Interviewer: The target is an ADF-H domain-containing protein from Amphimedon queenslandica: LLSVQGEREREEQVRKATADFTIMSMDGTEVSPDVKAMYESIKKHHAKKWAFFEIDRSKRVVLTQSGEGRDITKREEDKKIFEGEVKAKLRDDQPLYILYDFEFTTKEGRLIEKIAFITWVSDRAPIRDKMSYSSTKDAVKKCFDGLSNEFKLNNIGDADYDTLADEVERKA

The starting binder is a nanobody: QVQLVETGGGLVQPGGSLRLSCTASGFTFKYYIMTWYRQAPGKQRELVAVIFIDNGDANYTDSVRGRFTISRDNTKNMVYLQMNSLKPEDTAVYYCNVLGSNSWGQGTQVTVSS

The predicted pose of the binder on its target:
């Protein structure tokens, strides 16, 4: 009886420590809890269509913007959202970590809903930002349990919806 | 559609406690992820705590971990922040919000001072 109770308390302590553990990059950049919470919101509830995260002045990865979830079944509608709300906001001087929830029906009638992790780091970005976003990326990915689609965009031409969506469809 | 009202702030001595309340109106509260943020004078607004309304799972920024507890009451559409062992650096306006929303309320002032 005491053995069973002690094992439950240890398991609870381990679970709490894991849930409360701060995710940090090798160079000490902290990942704010709202990053994982946003991913879970999209994954479980489709509450947001996309989200942007940035490394702030205090060396924390934080949620900065998001777009509302929508009921999307047509690829052309999804493409318009990506181009108008995500691609249109990419700036050479502002790297971003991005979650985008690709939603469309294939030609064969298969429904696809897949969250992709997109790293936007322009080739023209300051070298310090390139280094910090590169070194912090793996820590951010730890928040995205079960995510299989990852893209790296370095030029605006890389932000081509059809190329990204084709890859999402291929892996689905 | 969700309207949020923060209450419960005040002046308290170091080491004291306060409980903040967030009243949510609008609907489907169960599916939200709710947050408390704070903003001290001259500083950026920062996350304090987050809670998944459906199952009560919560997380905290390191500076408050172990001292603050976020909770909810789904029957009353309420979110709470219990703040214990308060320090002068906890002085800020505290805001309740839906995760990812840019619609901020008035907030509630917490001042920790001798």
């Amino acid at each position: 009886l005491l053995s069973v109770q002690g094992e439950r308390e240890r398991e609870e302590q381990v679970r709490k420590a894991t849930a409360d553990f701060t995710i940090m990059s090798m160079d000490g950049t902290e990942v704010s809890p709202d990053v994982k919470a946003m991913y879970e919101s999209i994954k479980k509830h489709h509450a947001k269509k996309w989200a942007f995260f940035e490394i702030d002045r205090s060396k924390r990865v934080v949620l900065t913007q998001s777009g509302e979830g929508r009921d999307i079944t047509k690829r052309e509608e999804d493409k318009k959202i990506f181009e108008g709300e995500v691609k249109a906001k990419l700036r050479d001087d502002q790297p971003l970590y991005i979650l985008y929830d690709f939603e469309f029906t294939t030609k064969e009638g298969r429904l696809i809903e897949k969250i992709a992790f997109i790293t936007w780091v322009s080739d023209r970005a300051p070298i310090r930002d390139k280094m910090s976003y590169s070194s912090t990326k793996d820590a951010v990915k730890k928040c995205f349990d079960g995510l299989s689609n990852e893209f790296k965009l370095n030029n605006i031409g890389d932000a081509d919806y059809d190329t990204l969506a084709d890859e999402v469809e291929r892996k689905a | 559609q969700v309207q949020l009202v923060e209450t419960g702030g005040g002046l308290v001595q170091p080491g004291g406690s306060l409980r903040l309340s967030c009243t949510a109106s609008g609907f489907t509260f169960k599916y939200y992820i709710m947050t408390w943020y704070r903003q001290a004078p001259g500083k950026q607004r920062e996350l304090v705590a987050v809670i998944f309304i459906d199952n009560g799972d919560a997380n905290y920024t390191d500076s408050v971990r172990g001292r603050f507890t976020i909770s909810r009451d789904n029957t009353k559409n309420m979110v709470y922040l219990q703040m214990n062992s308060l320090k002068p650096e906890d002085t800020a306006v505290y805001y309740c919000n839906v995760l990812g929303s840019n619609s901020w309320g008035q907030g509630t002032q917490v001042t920790v001072s001798s």

Where do they meet?

Designer: Every structure and binding effect here is computed, and none is measured. Numbering runs sequentially along each chain, with no antibody scheme. The site centres on the target helix running from P33 to H45. Binder I33, L47, F52, N59 and L99 lie against it, and Y37 hydrogen-bonds to target D34. Around the edges, binder E46 forms a salt bridge with target R60, D62 and R65 engage target D20 and T22 between them, and G100 reaches target S66. This design is our reference until a mutant beats it.

Interviewer: Binder I53, in CDR2, has no steady contact with the target. With I53->D, does the binder hold on any differently?

Designer: Not really; its predicted hold is about the same. D53 touches target H45 and hydrogen-bonds to it, while binder L99 loses contact with target L63. The gain and loss may offset each other. The reference stays.

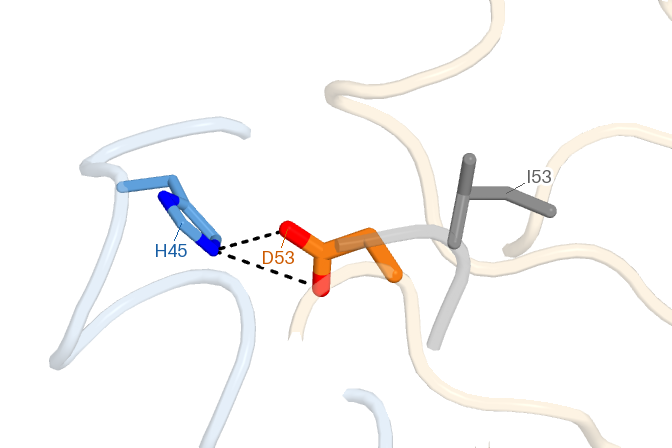
The I53->D edit beside target H45, with the old side chain in gray, the new one in orange and target residues in blue. Here and below, any dashes link polar atoms that lie close in one sampled model; a bond that most other predictions lack is treated as absent in the text.

Interviewer: Binder N59, also in CDR2, rests against target P33. Is N59->F tolerated without loss of affinity?

Designer: No, predicted affinity drops sharply, and the mutant has no reliable docking position. A rigid aromatic ring may be too large for the space beside P33.

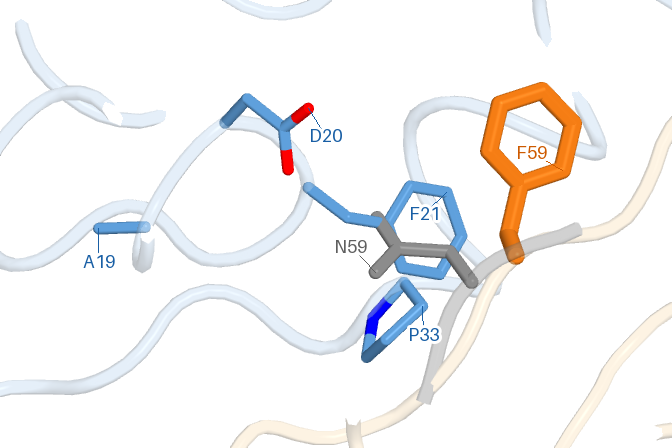
The N59->F edit with target A19, D20, F21 and P33.

Interviewer: In CDR3, the backbone of binder G100 hydrogen-bonds to target S66. Should G100->V bind worse than the reference?

Designer: Yes, it is predicted to be far worse, with no trustworthy arrangement of the two chains. Glycine allows close approach and unusual backbone angles, and branched valine probably interferes with one or both.

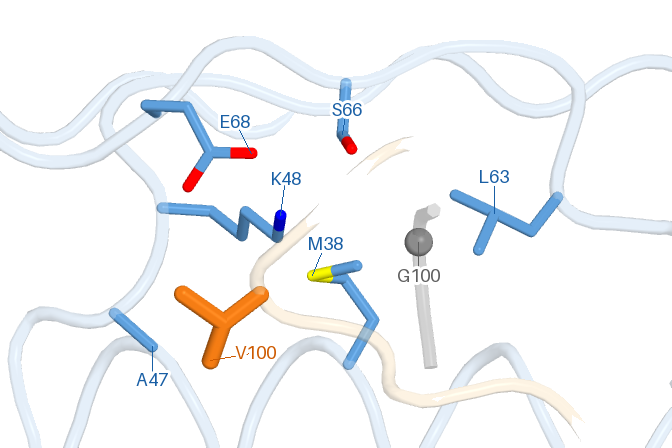
The G100->V mutant overlaid on the reference pose, with target M38, A47, K48, L63, S66 and E68.

Interviewer: Binder F52, in CDR2, lies against target A37 and E40. What consequence does F52->T have?

Designer: Predicted binding becomes much weaker, and the placement is uncertain. Threonine is probably too short to cover the stretch of helix that the ring covers.

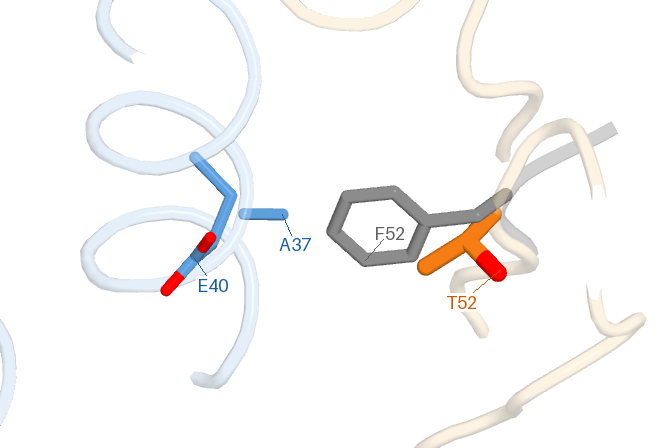
The F52->T mutant overlaid on the reference pose, with target A37 and E40.

Interviewer: Back to binder G100 and its backbone bond to target S66. Is G100->Y a help, a hindrance or neither?

Designer: A large hindrance, by prediction, and no convincing complex emerges. Tyrosine differs greatly from valine in shape yet fares similarly, which suggests that losing glycine is itself the problem.

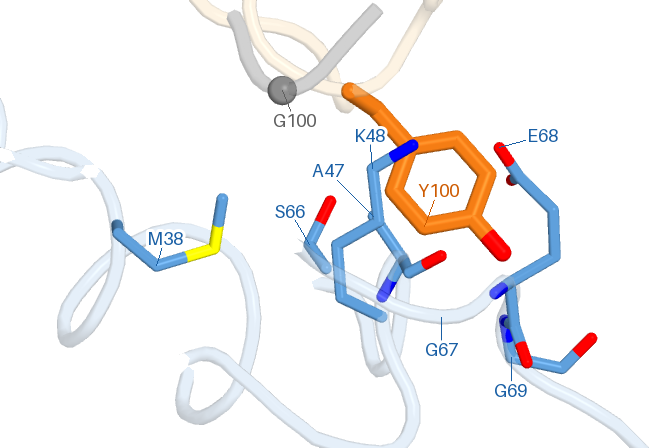
The G100->Y mutant overlaid on the reference pose, with target M38, A47, K48, S66, G67, E68 and G69.

Interviewer: Binder I33, in CDR1, touches target A37 and S41. After I33->H, does the binder attach better?

Designer: No, it is expected to attach far less well, and its position is unresolved. Those two small residues sit one helical turn apart, forming a shallow surface that likely suits isoleucine better than a flat, polar ring.

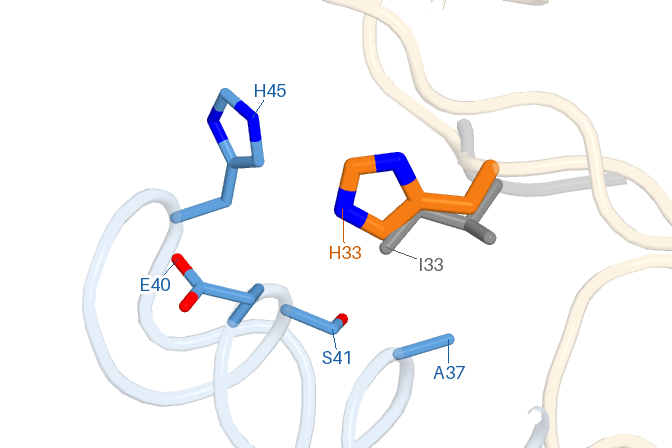
The I33->H mutant overlaid on the reference pose, with target A37, E40, S41 and H45.

Interviewer: If we swap in N59->T, where the binder's asparagine meets target P33, does the hold change?

Designer: Yes, the modelled hold weakens. T59 still touches P33, so the contacts don't explain the loss. With phenylalanine also unfavorable, asparagine's particular shape and polarity may matter.

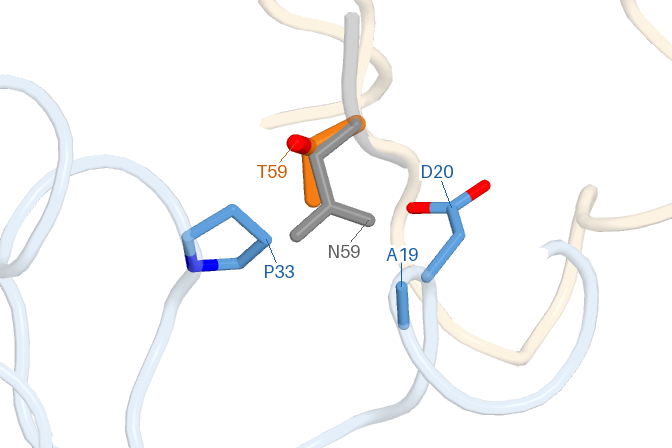
The N59->T edit with target A19, D20 and P33.

Interviewer: Binder V50, in CDR2, only grazes target P33 and A37. Is V50->R tolerated?

Designer: No, much of the predicted affinity is lost, and the binder finds no dependable position. Residue 50 faces the middle of the site, where a long, charged side chain probably lacks both room and water.

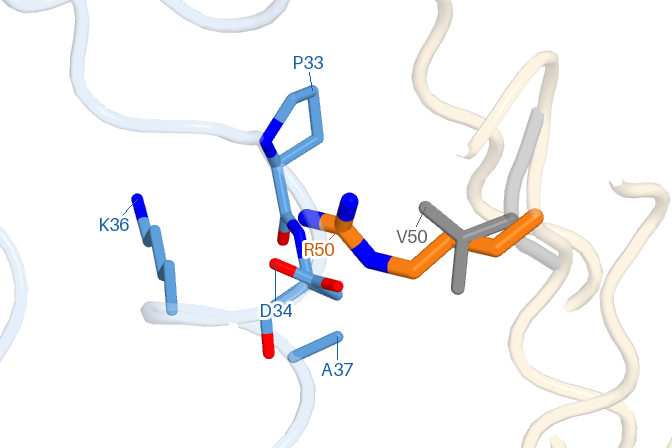
The V50->R mutant overlaid on the reference pose, with target P33, D34, K36 and A37.

Interviewer: Take that same light contact with target P33 and A37. Should V50->M bind worse than the reference?

Designer: Yes, far worse in the prediction, again without a credible docking. Methionine is uncharged, so length looks like the fault it shares with arginine. A light contact need not mean there is space to fill.

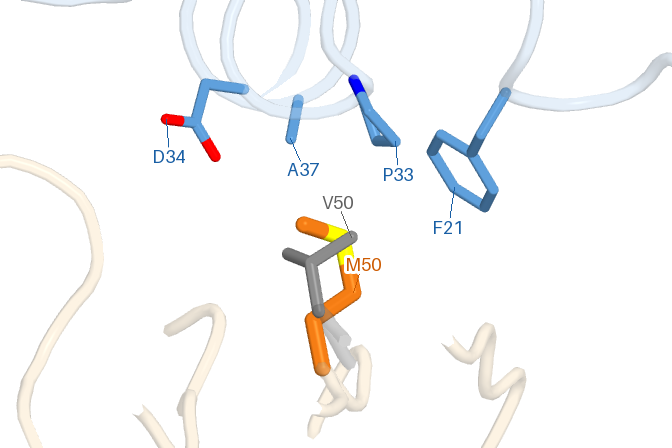
The V50->M edit with target F21, P33, D34 and A37.

Interviewer: What consequence does F52->Y have, at the binder ring that covers target A37 and E40?

Designer: Predicted binding becomes much stronger. Y52 keeps both contacts and adds a hydrogen bond to E40. Threonine also offers a hydroxyl, so the benefit probably depends on keeping the ring, which preserves the packing and carries the hydroxyl out to the carboxylate. This mutant becomes the reference.

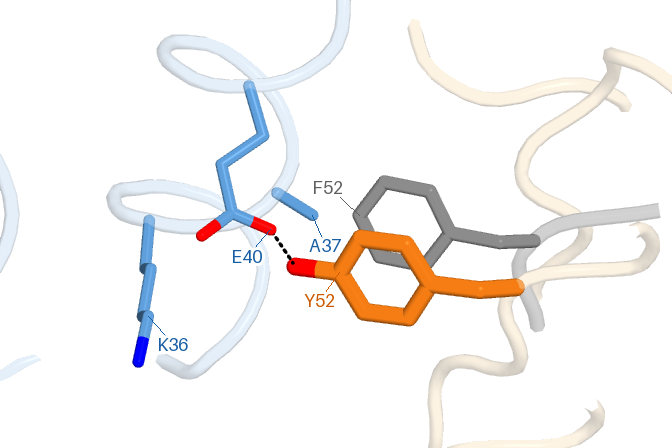
The F52->Y edit with target K36, A37 and E40.

Interviewer: On this new reference, what is your verdict on I33->P, replacing the binder's contact with target A37 and S41?

Designer: A large predicted hindrance, leaving the binding mode in doubt. Proline has less reach, lacks a backbone NH and may distort the chain. Like histidine, it probably cannot reproduce isoleucine's fit against the helix.

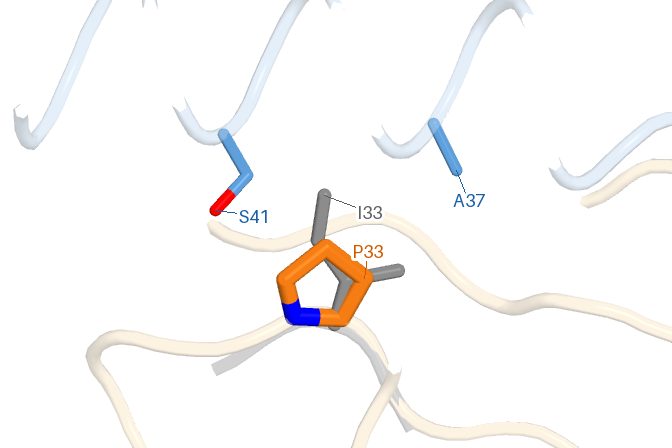
The I33->P edit with target A37 and S41.

Interviewer: In the reference, binder Y31 of CDR1 leans on target H45. After Y31->D, does the binder attach better?

Designer: Yes, it is predicted to attach better, although D31 makes no lasting target contact. Binder I53 now meets H45, and binder D54 forms a salt bridge with target K44. Meanwhile, binder V50 loses its touch on target P33, and Y52 loses its hydrogen bond to target E40. The gain seems indirect: removing the ring may let CDR2 settle against the end of the helix. Y31->D joins F52->Y in the reference.

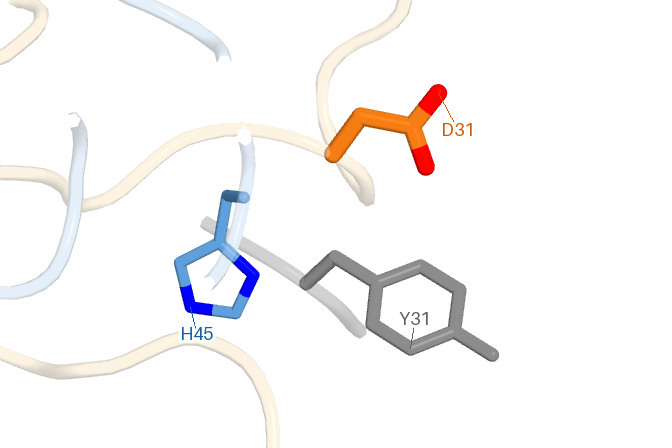
The Y31->D edit with target H45.

Interviewer: So binder I53 now rests on target H45. With I53->R, does the binder hold on any differently?

Designer: Yes, its predicted hold is far weaker, and no clear pose remains. Arginine may crowd H45 and brings positive charge toward target K44. The smaller, negative aspartate is tolerated here, which fits that reading, though that result comes from the starting design.

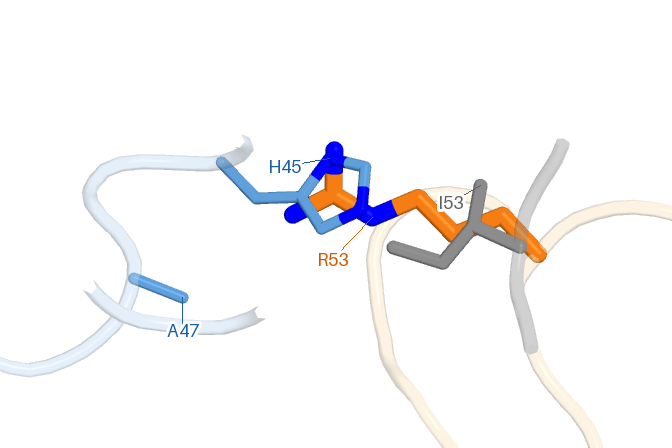
The I53->R mutant overlaid on the reference pose, with target H45 and A47.

Interviewer: Binder V50 has only marginal contact around target P33 and A37. Is V50->R tolerated in the present reference?

Designer: No, predicted affinity falls steeply, and the docking is again unreliable. The two retained edits apparently open no room for a long side chain.

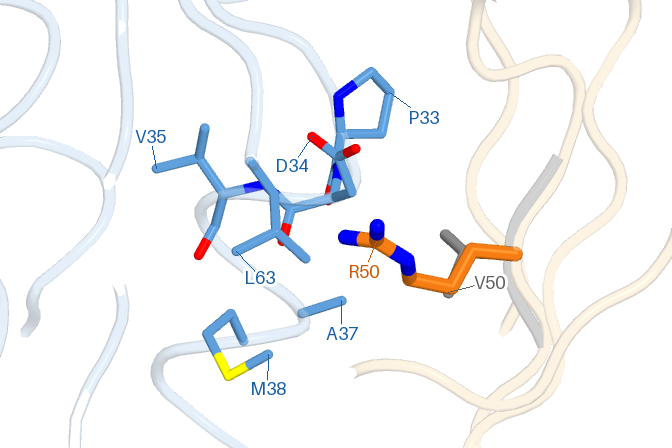
The V50->R mutant overlaid on the reference pose, with target P33, D34, V35, A37, M38 and L63.

Interviewer: Binder G100 still bonds to target S66 through its backbone. Should G100->F bind worse than the reference?

Designer: Yes, it is expected to be far worse, with no settled placement. Valine, tyrosine and phenylalanine all point to a position that needs glycine's small size or flexibility.

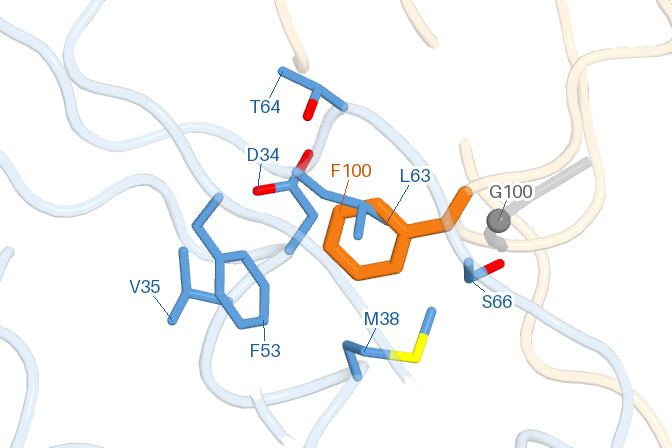
The G100->F mutant overlaid on the reference pose, with target D34, V35, M38, F53, L63, T64 and S66.

Interviewer: Which design comes out best overall?

Designer: The one carrying F52->Y and Y31->D. It has a confidently modelled interface and is predicted to bind far better than the start. Its sequence is: QVQLVETGGGLVQPGGSLRLSCTASGFTFKDYIMTWYRQAPGKQRELVAVIYIDNGDANYTDSVRGRFTISRDNTKNMVYLQMNSLKPEDTAVYYCNVLGSNSWGQGTQVTVSS

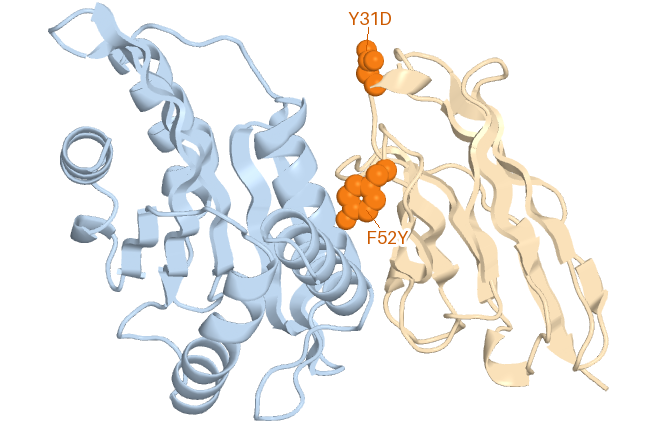
The whole final complex, with the target in pale blue, the binder in pale orange and the side chains that differ from the start as orange spheres.

Interviewer: What does this target want from a binder?

Designer: The predictions favor a close fit along the target helix. On the binder, that means isoleucine at 33 against target A37 and S41, compact valine at 50, asparagine at 59 against target P33, and glycine at 100 beside target S66. Position 52 needs a ring over target A37 and E40, preferably tyrosine, although its hydrogen bond is absent from the final model. Aspartate is favored over tyrosine at 31, with binder I53 meeting target H45 and binder D54 pairing with target K44, despite lying near the like charge of target E40.

Binder L47 and L99 supply further nonpolar packing, Q44 touches target R57, and Y37, E46, D62 and R65 make polar links to target D34, R60, T22 and D20. None of those is edited, so their individual importance is untested.

The predictions argue against long side chains at 50, large or branched ones at 100, histidine or proline at 33, phenylalanine or threonine at 59, arginine at 53, and giving up the ring at 52.